# A helical minibinder against putative perlucin 7

The target was putative perlucin 7 from Haliotis.

Target sequence: MSPLSVVCLGLLWISASSLCPEDFTREGESCYKVVPVNMSWADGWMICKTMRSFMVEIDSREEQLRVFGFLQRHHEQNKFWTGGTALYGNKQWTWMTSGNAIAYTNWIQGQPDNSYHSDTGNWDTCLALNMNKQAGWSDEQCEQTNYMLCEADAMSGSILVG

Starting binder: DDEVERLIRLIIRSLFEALTSDDPEERRANAREAARDHKRLGEALRRNGGSGEIEDFAEILEALIAELLEEVEADLAR

Predicted complex (target, then binder):
């Protein structure tokens, strides 16, 4: 094998399979970063995009447990914006980046309640992950401020066997 | 609200506007505004303190701003 061929294979495998964006933490097939600043849902979308990532999308119970374990170590009492929204009409909850309707759910009991807030004239149309005593999802006004959880895809670890 | 958090939100918005603009001059203007606000953020952190997590995030923002400025200045030099 030529030295060039070996270098190319090594760089491809390292960059394709083990890299998360800078300062993201790999958990399984995804990379996660907490943005520990209270911000609106829209600002959270902006910073995730700027970091070449997206607002977290939780598609399964397995992913929910992974995210919960990741957050529990340092953020037991925070709320986190996710990519879930009903903002774009028709009252259907959707993951913003994938465009998929939300099928797996982990709503806190009684949620979503679709509350109307007469003081702001807004409905609760953004999805937050709560790490407090009632861990799970709630619908909230998109202008409220929470921490943000960003996600990026990681390459499959099976490519790096060795 | 908190001066540190307000400055971070301003930086985020400027970075996003630079990221989504097709106009190189507008991209440069927003990148430079983010850099100015990041300097103010550093001053605010020295005055008020900040958690280590906030300080680490401020460093991430600095790196994003520097990368953006380098790209924009290269584009405009053409």
């Amino acid at each position: 094998m030529s030295p060039l061929s070996v270098v190319c294979l090594g760089l491809l495998w390292i960059s394709a399979s083990s890299l998360c964006p800078e300062d993201f933490t790999r958990e399984g097939e995804s990379c996660y970063k907490v943005v520990p600043v209270n911000m609106s849902w829209a600002d959270g979308w902006m910073i995730c995009k700027t970091m070449r990532s997206f607002m977290v999308e939780i598609d399964s119970r397995e992913e929910q447990l992974r995210v919960f374990g990741f957050l529990q170590r340092h953020h037991e009492q925070n709320k986190f914006w996710t990519g879930g929204t009903a903002l774009y009409g028709n009252k259907q909850w959707t993951w913003m980046t994938s465009g998929n309707a939300i099928a797996y759910t982990n709503w806190i009991q009684g949620q979503p309640d679709n509350s109307y807030h007469s003081d702001t004239g807004n409905w609760d149309t953004c999805l937050a992950l709560n790490m407090n005593k009632q861990a799970g999802w709630s619908d909230e006004q998109c202008e409220q401020t929470n921490y943000m959880l960003c996600e990026a895809d990681a390459m499959s670890g099976s490519i790096l066997v060795g | 609200d908190d001066e540190v958090e307000r400055l971070i939100r301003l930086i985020i918005r400027s970075l996003f506007e630079a990221l989504t603009s097709d106009d190189p001059e507008e991209r440069r203007a927003n990148a430079r505004e983010a850099a100015r606000d990041h300097k103010r953020l550093g001053e605010a952190l020295r005055r008020n303190g900040g958690s280590g997590e906030i300080e680490d995030f401020a460093e991430i923002l600095e790196a994003l701003i520097a990368e953006l400025l380098e790209e924009v200045e290269a584009d405009l030099a053409r």

Nothing was measured in the laboratory; every structure and every effect on binding was a computed prediction.

## The contact faces of helices 1 and 3

The first variant changed the binder from F to W at position 16, E to R at 67 and E to M at 71. On helix 1, F16 had rested against target W45, M46 and K49. On helix 3, E67 had formed a salt bridge with target R52, which E71 grazed. Under these changes, predicted affinity went down. No reliable bound arrangement emerged; the larger ring may have fitted poorly, but its effect was not isolated.

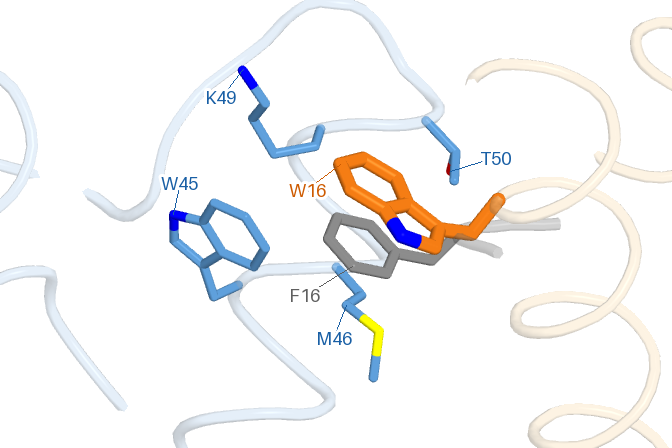
F to W at position 16, with the old side chain gray, the new one orange and target W45, M46, K49 and T50 blue. In every panel, a dashed line is a polar contact in that particular model; the text goes by what most predictions agree on, which may be fewer bonds.

Next came E to K at position 5 and I to R at 12, both on helix 1. E5 had touched target V37, while I12 had nestled against target M39, M46 and I47. This pair hurt modelled binding relative to the starting design. The binder could not be placed with confidence, plausibly because a charged side chain was costly to bury in that nonpolar patch.

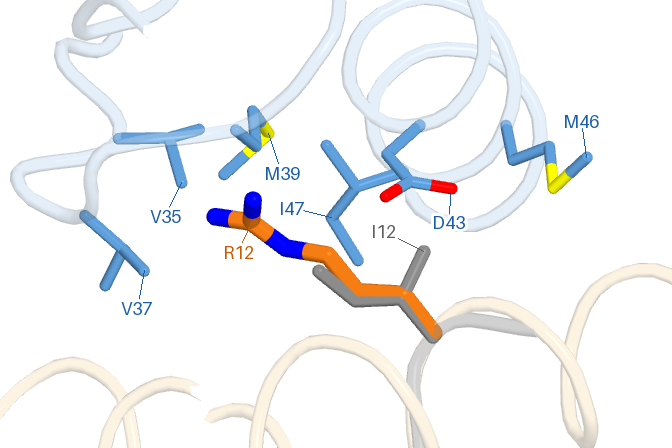
I to R at position 12, laid onto the earlier pose near target M39, M46 and I47.

Another variant combined I to R at position 12 with L to N at 19 and I to D at 60. Besides I12's nonpolar contacts, L19 had leaned on target T50 and I60 on target D23. Predicted binding after these changes was worse than that of the running best. The complex was again uncertain, making the shared arginine a likely contributor.

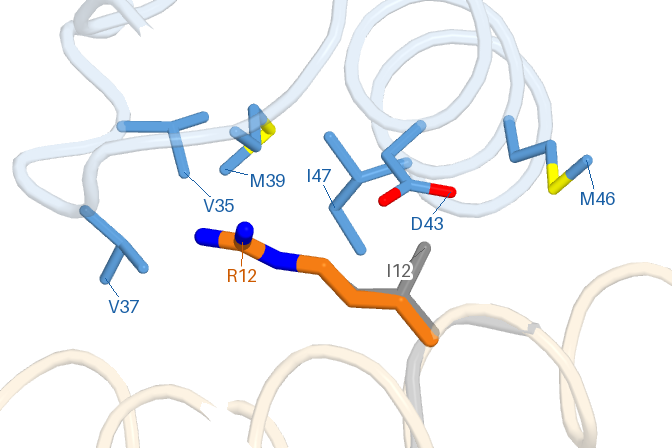
I to R at position 12, superimposed on the earlier pose among target V35, V37, M39, D43, M46 and I47.

The starting design then received F to Y at position 16 and E to Q at 33. F16 had lain against target W45, M46 and K49, whereas E33, on helix 2, had no lasting target contact. The variant outperformed the running best in predicted binding and replaced it. Y16 still met W45 and M46, and Q33 stayed off the interface. Tyrosine may have suited this site by keeping the ring while offering water a hydroxyl, though the contacts did not show which change helped.

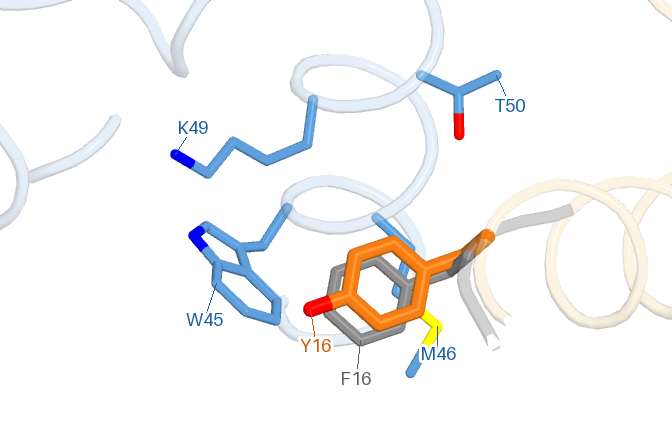
F to Y at position 16 beside target W45, M46, K49 and T50.

E to T at position 5 was paired with F to L at 57. E5 had touched target V37 and hydrogen-bonded to target N38, while F57, on helix 3, had covered target V35, P36 and I47. The prediction was a large regression from the running best. No dependable complex was obtained. Leucine may have been too small to replace the ring, and threonine too short to reach N38.

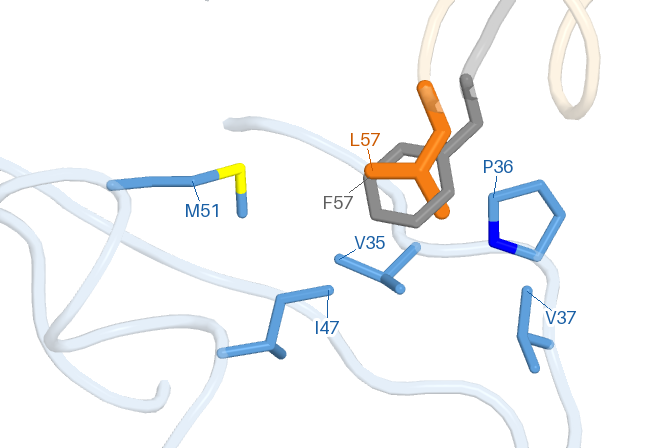
F to L at position 57 near target V35, P36, V37, I47 and M51.

## The charged contacts

On helix 1, the next changes were R to S at position 9 and R to Y at 13. R9 had hydrogen-bonded to the backbone of target N38 and lain along target M39; R13 had formed a salt bridge with target D43. In the model, the pair appeared to compromise binding severely. The binder's placement became uncertain, perhaps because neither replacement offered arginine's combination of reach and positive charge.

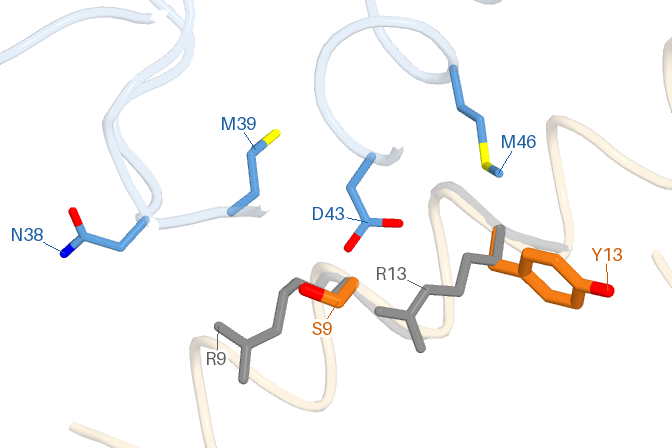
R to S at position 9 and R to Y at 13, laid onto the earlier pose with target N38, M39, D43 and M46.

On helix 3, E to G at position 59 accompanied I to E at 60. E59 had no regular partner on the target, and I60 had touched target D23. Under these changes, predicted affinity rose sharply, and both were carried forward. E60 formed a salt bridge with target K33, which probably outweighed repulsion from the neighbouring D23. G59 made no stable contact, but its contribution could not be separated. Binder E53 also gained packing against target H75, and binder F57 against target V37, while binder L19 eased away from target T50.

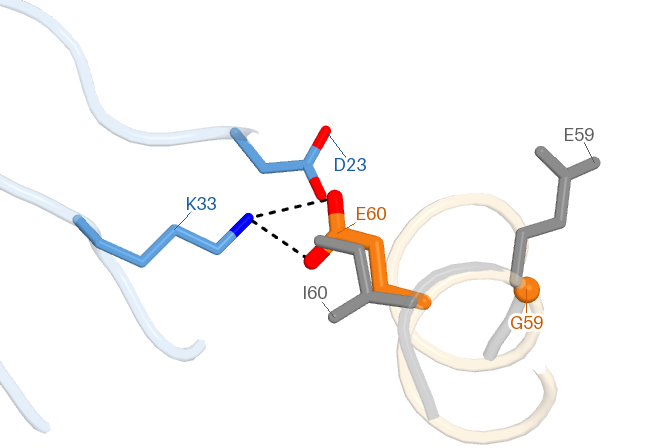
I to E at position 60 and E to G at 59, with target D23 and K33.

## Positions outside the contact face

A to L at position 31 and D to E at 75 altered sites on helices 2 and 3 that had no persistent target contact. Together they hurt predicted binding badly. Neither new residue engaged the target, so the contacts gave no explanation; the bulkier leucine might have disturbed the binder's own fold.

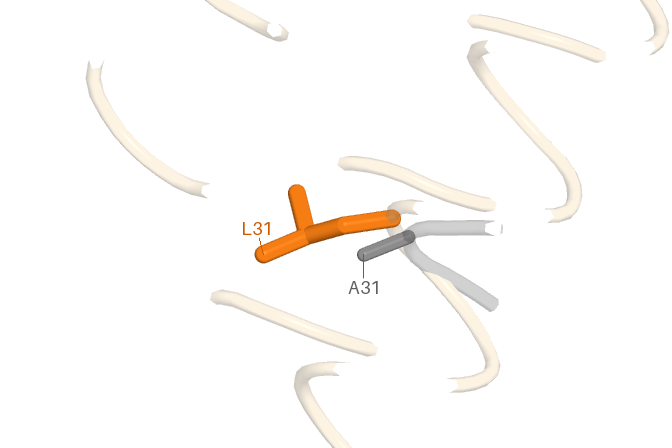
A to L at position 31, with no target residue close enough to draw.

E to V at position 26 and L to Q at 69 likewise involved noncontacting sites on helices 2 and 3. Computed binding afterwards was about on par with that of the running best, which was retained. Both residues stayed clear of the target, and a new salt bridge between binder E71 and target R52 brought no evident benefit.

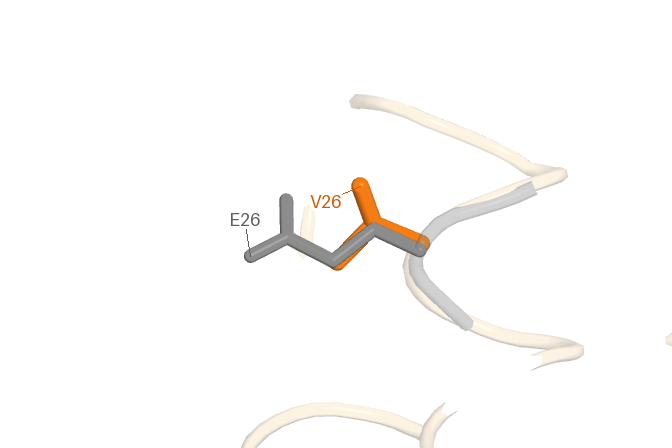
E to V at position 26, with no target residue within drawing range.

## Around target N38, D43 and H75

One variant joined R to Q at position 9, R to L at 13 and E to L at 53. The arginines had engaged target N38, M39 and D43, while E53, on helix 3, had touched target P36 and hydrogen-bonded to target H75. In predicted binding, this set greatly underperformed the running best. Q9 only brushed D43, and L13 hardly reached target M46; L53 kept the packing but lost the hydrogen bond. Binder E5 also lost its bonds to N38, and binder I12 its contact with M39, suggesting that helix 1 had loosened.

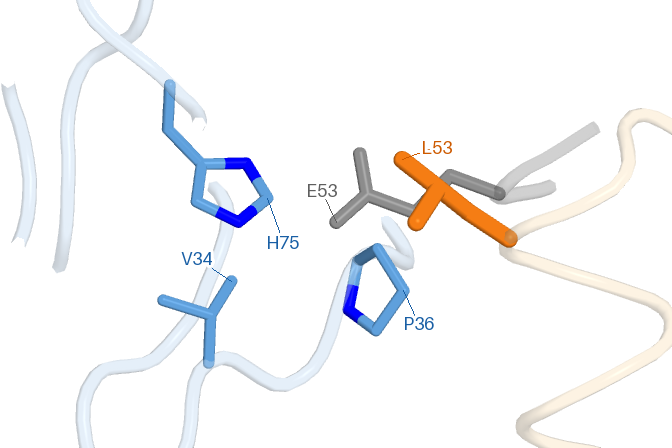
E to L at position 53 beside target V34, P36 and H75.

R to Q at position 13 was then combined with I to L at 54. R13 had paired with target D43, and I54 had only skimmed target P36. The modelled result was a steep regression from the running best. Q13 had no lasting contact, and L54 remained marginal. Although binder L64 reached target T50, binder E5 and R9 both lost their bonds to the backbone of target N38. The salt bridge had probably helped hold helix 1 in position.

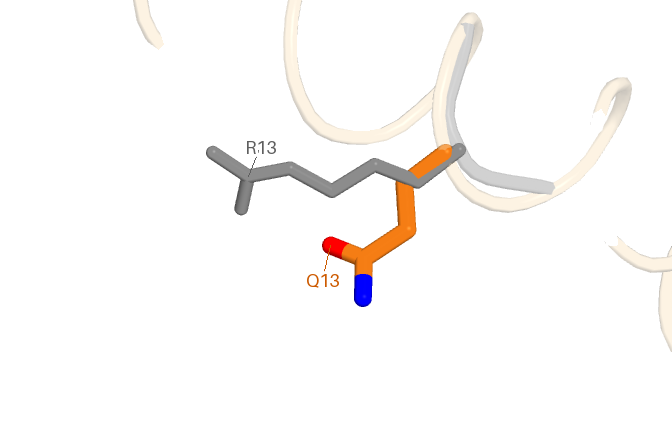
R to Q at position 13, with the old binder laid onto the new pose and no target residue near enough to draw.

The following variant carried R to Y at position 9, L to Q at 19 and E to K at 53. On the target, R9 had held N38 and M39, L19 had grazed K49 and T50, and E53 had met P36 and H75. By the prediction, these changes appeared to compromise binding heavily. New contacts did form: Y9 lay against target M39 and D43, Q19 bonded to the backbone of target T50, and K53 made a salt bridge with target E76. They apparently could not offset the loss of the hydrogen bonds to N38 and of binder I12's packing against M39.

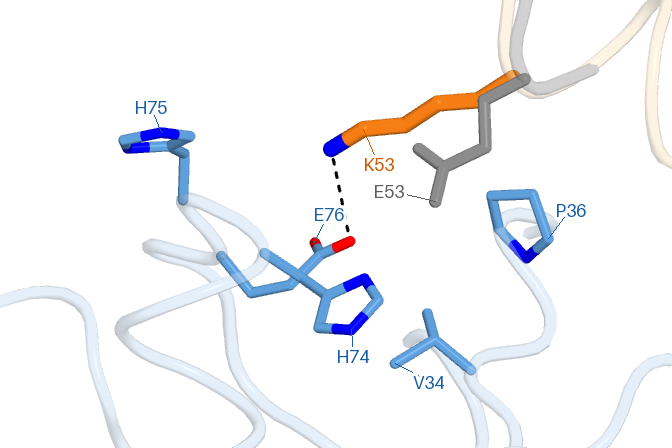
E to K at position 53 near target P36, H75 and E76.

## The periphery and the polar edges

L to V at position 7, L to A at 68 and R to Q at 78 affected helix 1, helix 3 and the binder's tail. None of the old residues had consistently touched the target. Under these changes, predicted affinity went up, and the variant became the running best. The new residues also stayed off the interface, but binder L19 settled back onto target T50. A subtle shift in helix packing was one possible cause, though no single change could be credited.

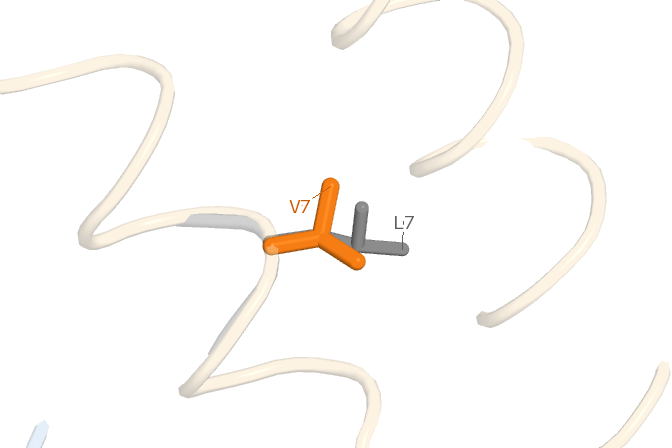
L to V at position 7, with no target residue close enough to show.

R to F at position 9 came with E to Q at 67. R9 had engaged target M39 and the backbone of target N38, while E67 by now scarcely reached target R52. The pair hurt expected binding greatly. F9 still touched M39 but could not donate the hydrogen bond. Binder E5 lost its packing and backbone bond to N38, and binder I12 left M39. Q67 remained marginal and binder E71 gained a salt bridge to R52, so the damage probably arose at position 9.

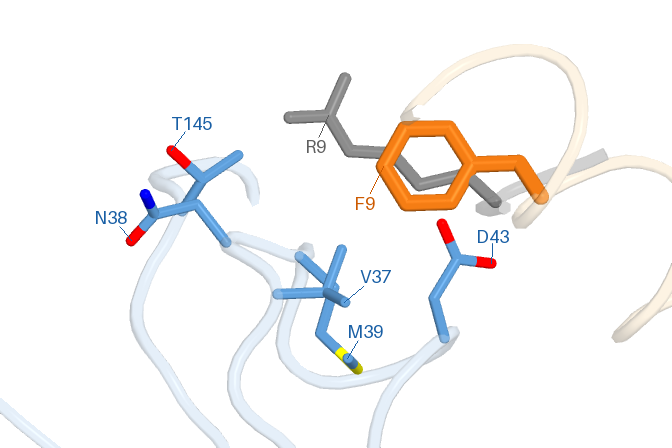
R to F at position 9 near target V37, N38, M39 and D43.

E to R at position 67 was next tried with L to I at 76. E67 had lightly touched target R52, and L76 had no stable target contact. Predicted binding after these changes was roughly level with that of the running best, and neither was kept. I76 stayed away from the target, while R67 put a positive charge near R52. Tolerance of that pairing suggested that this edge contributed little.

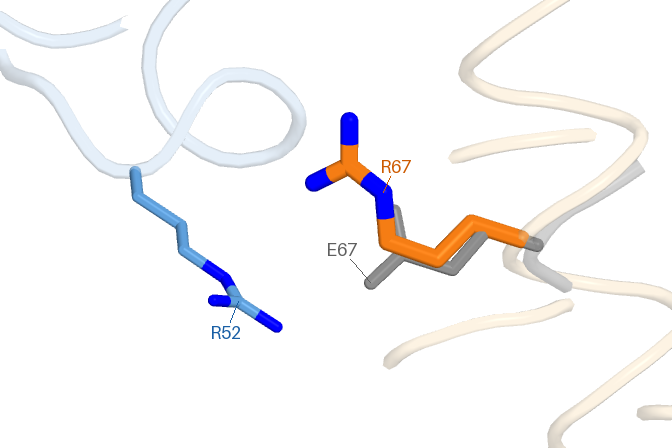
E to R at position 67 beside target R52.

E to A at position 53 was combined with I to L at 54. E53 had packed against target P36 and H75, hydrogen-bonding to the latter, and I54 had grazed P36. This set approximately matched the running best in modelled binding and was not adopted. A53 kept only the P36 contact, and L54 brushed target P36 and V37. The H75 bond therefore seemed dispensable, which pointed to the helix 1 changes in the earlier variants that had altered position 53 or 54.

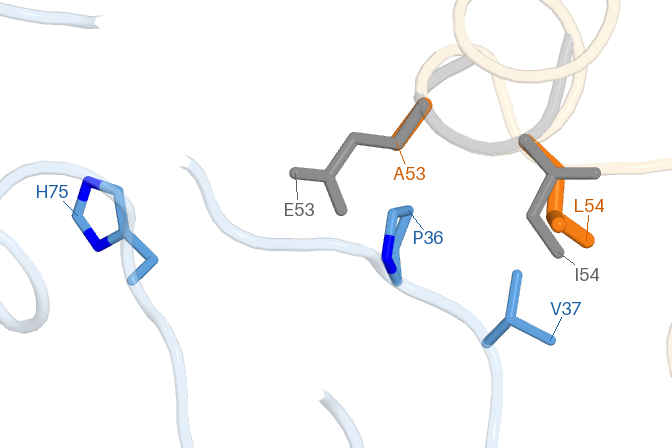
E to A at position 53 and I to L at 54, with target P36, V37 and H75.

## The interface as a whole

The best design carried seven changes: L to V at position 7, F to Y at 16, E to Q at 33, E to G at 59, I to E at 60, L to A at 68 and R to Q at 78. It was predicted to bind far better than the starting design, through a confidently modelled interface.

Final binder: DDEVERVIRLIIRSLYEALTSDDPEERRANARQAARDHKRLGEALRRNGGSGEIEDFAGELEALIAEALEEVEADLAQ

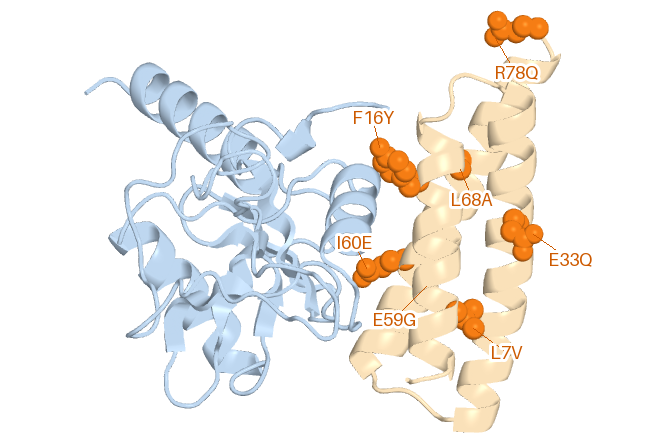
The whole final complex, with the target pale blue, the binder pale orange and side chains that differ from the start as orange spheres.

The predictions favored a nonpolar centre, with binder I8 on target V37, I12 on target M39, M46 and I47, and the aromatic F57 on target V35, V37 and I47. Alongside it, binder Y16 covered target W45, M46 and K49, and binder L15 and L19 met target T50. Around this centre they favored specific polar partners: E5 and R9 for target N38, R13 for target D43, and E60 for target K33.

They disfavored variants that put a charge at binder position 12 or replaced the arginine at 9 or 13. Tryptophan at 16, leucine at 57 and the off-interface pair of leucine at 31 and glutamate at 75 also warranted caution, though none was tested singly. Contacts with target H75 and R52 appeared optional, and the predictions favored preserving helix 1's bonds to N38 and D43 over adding contacts elsewhere.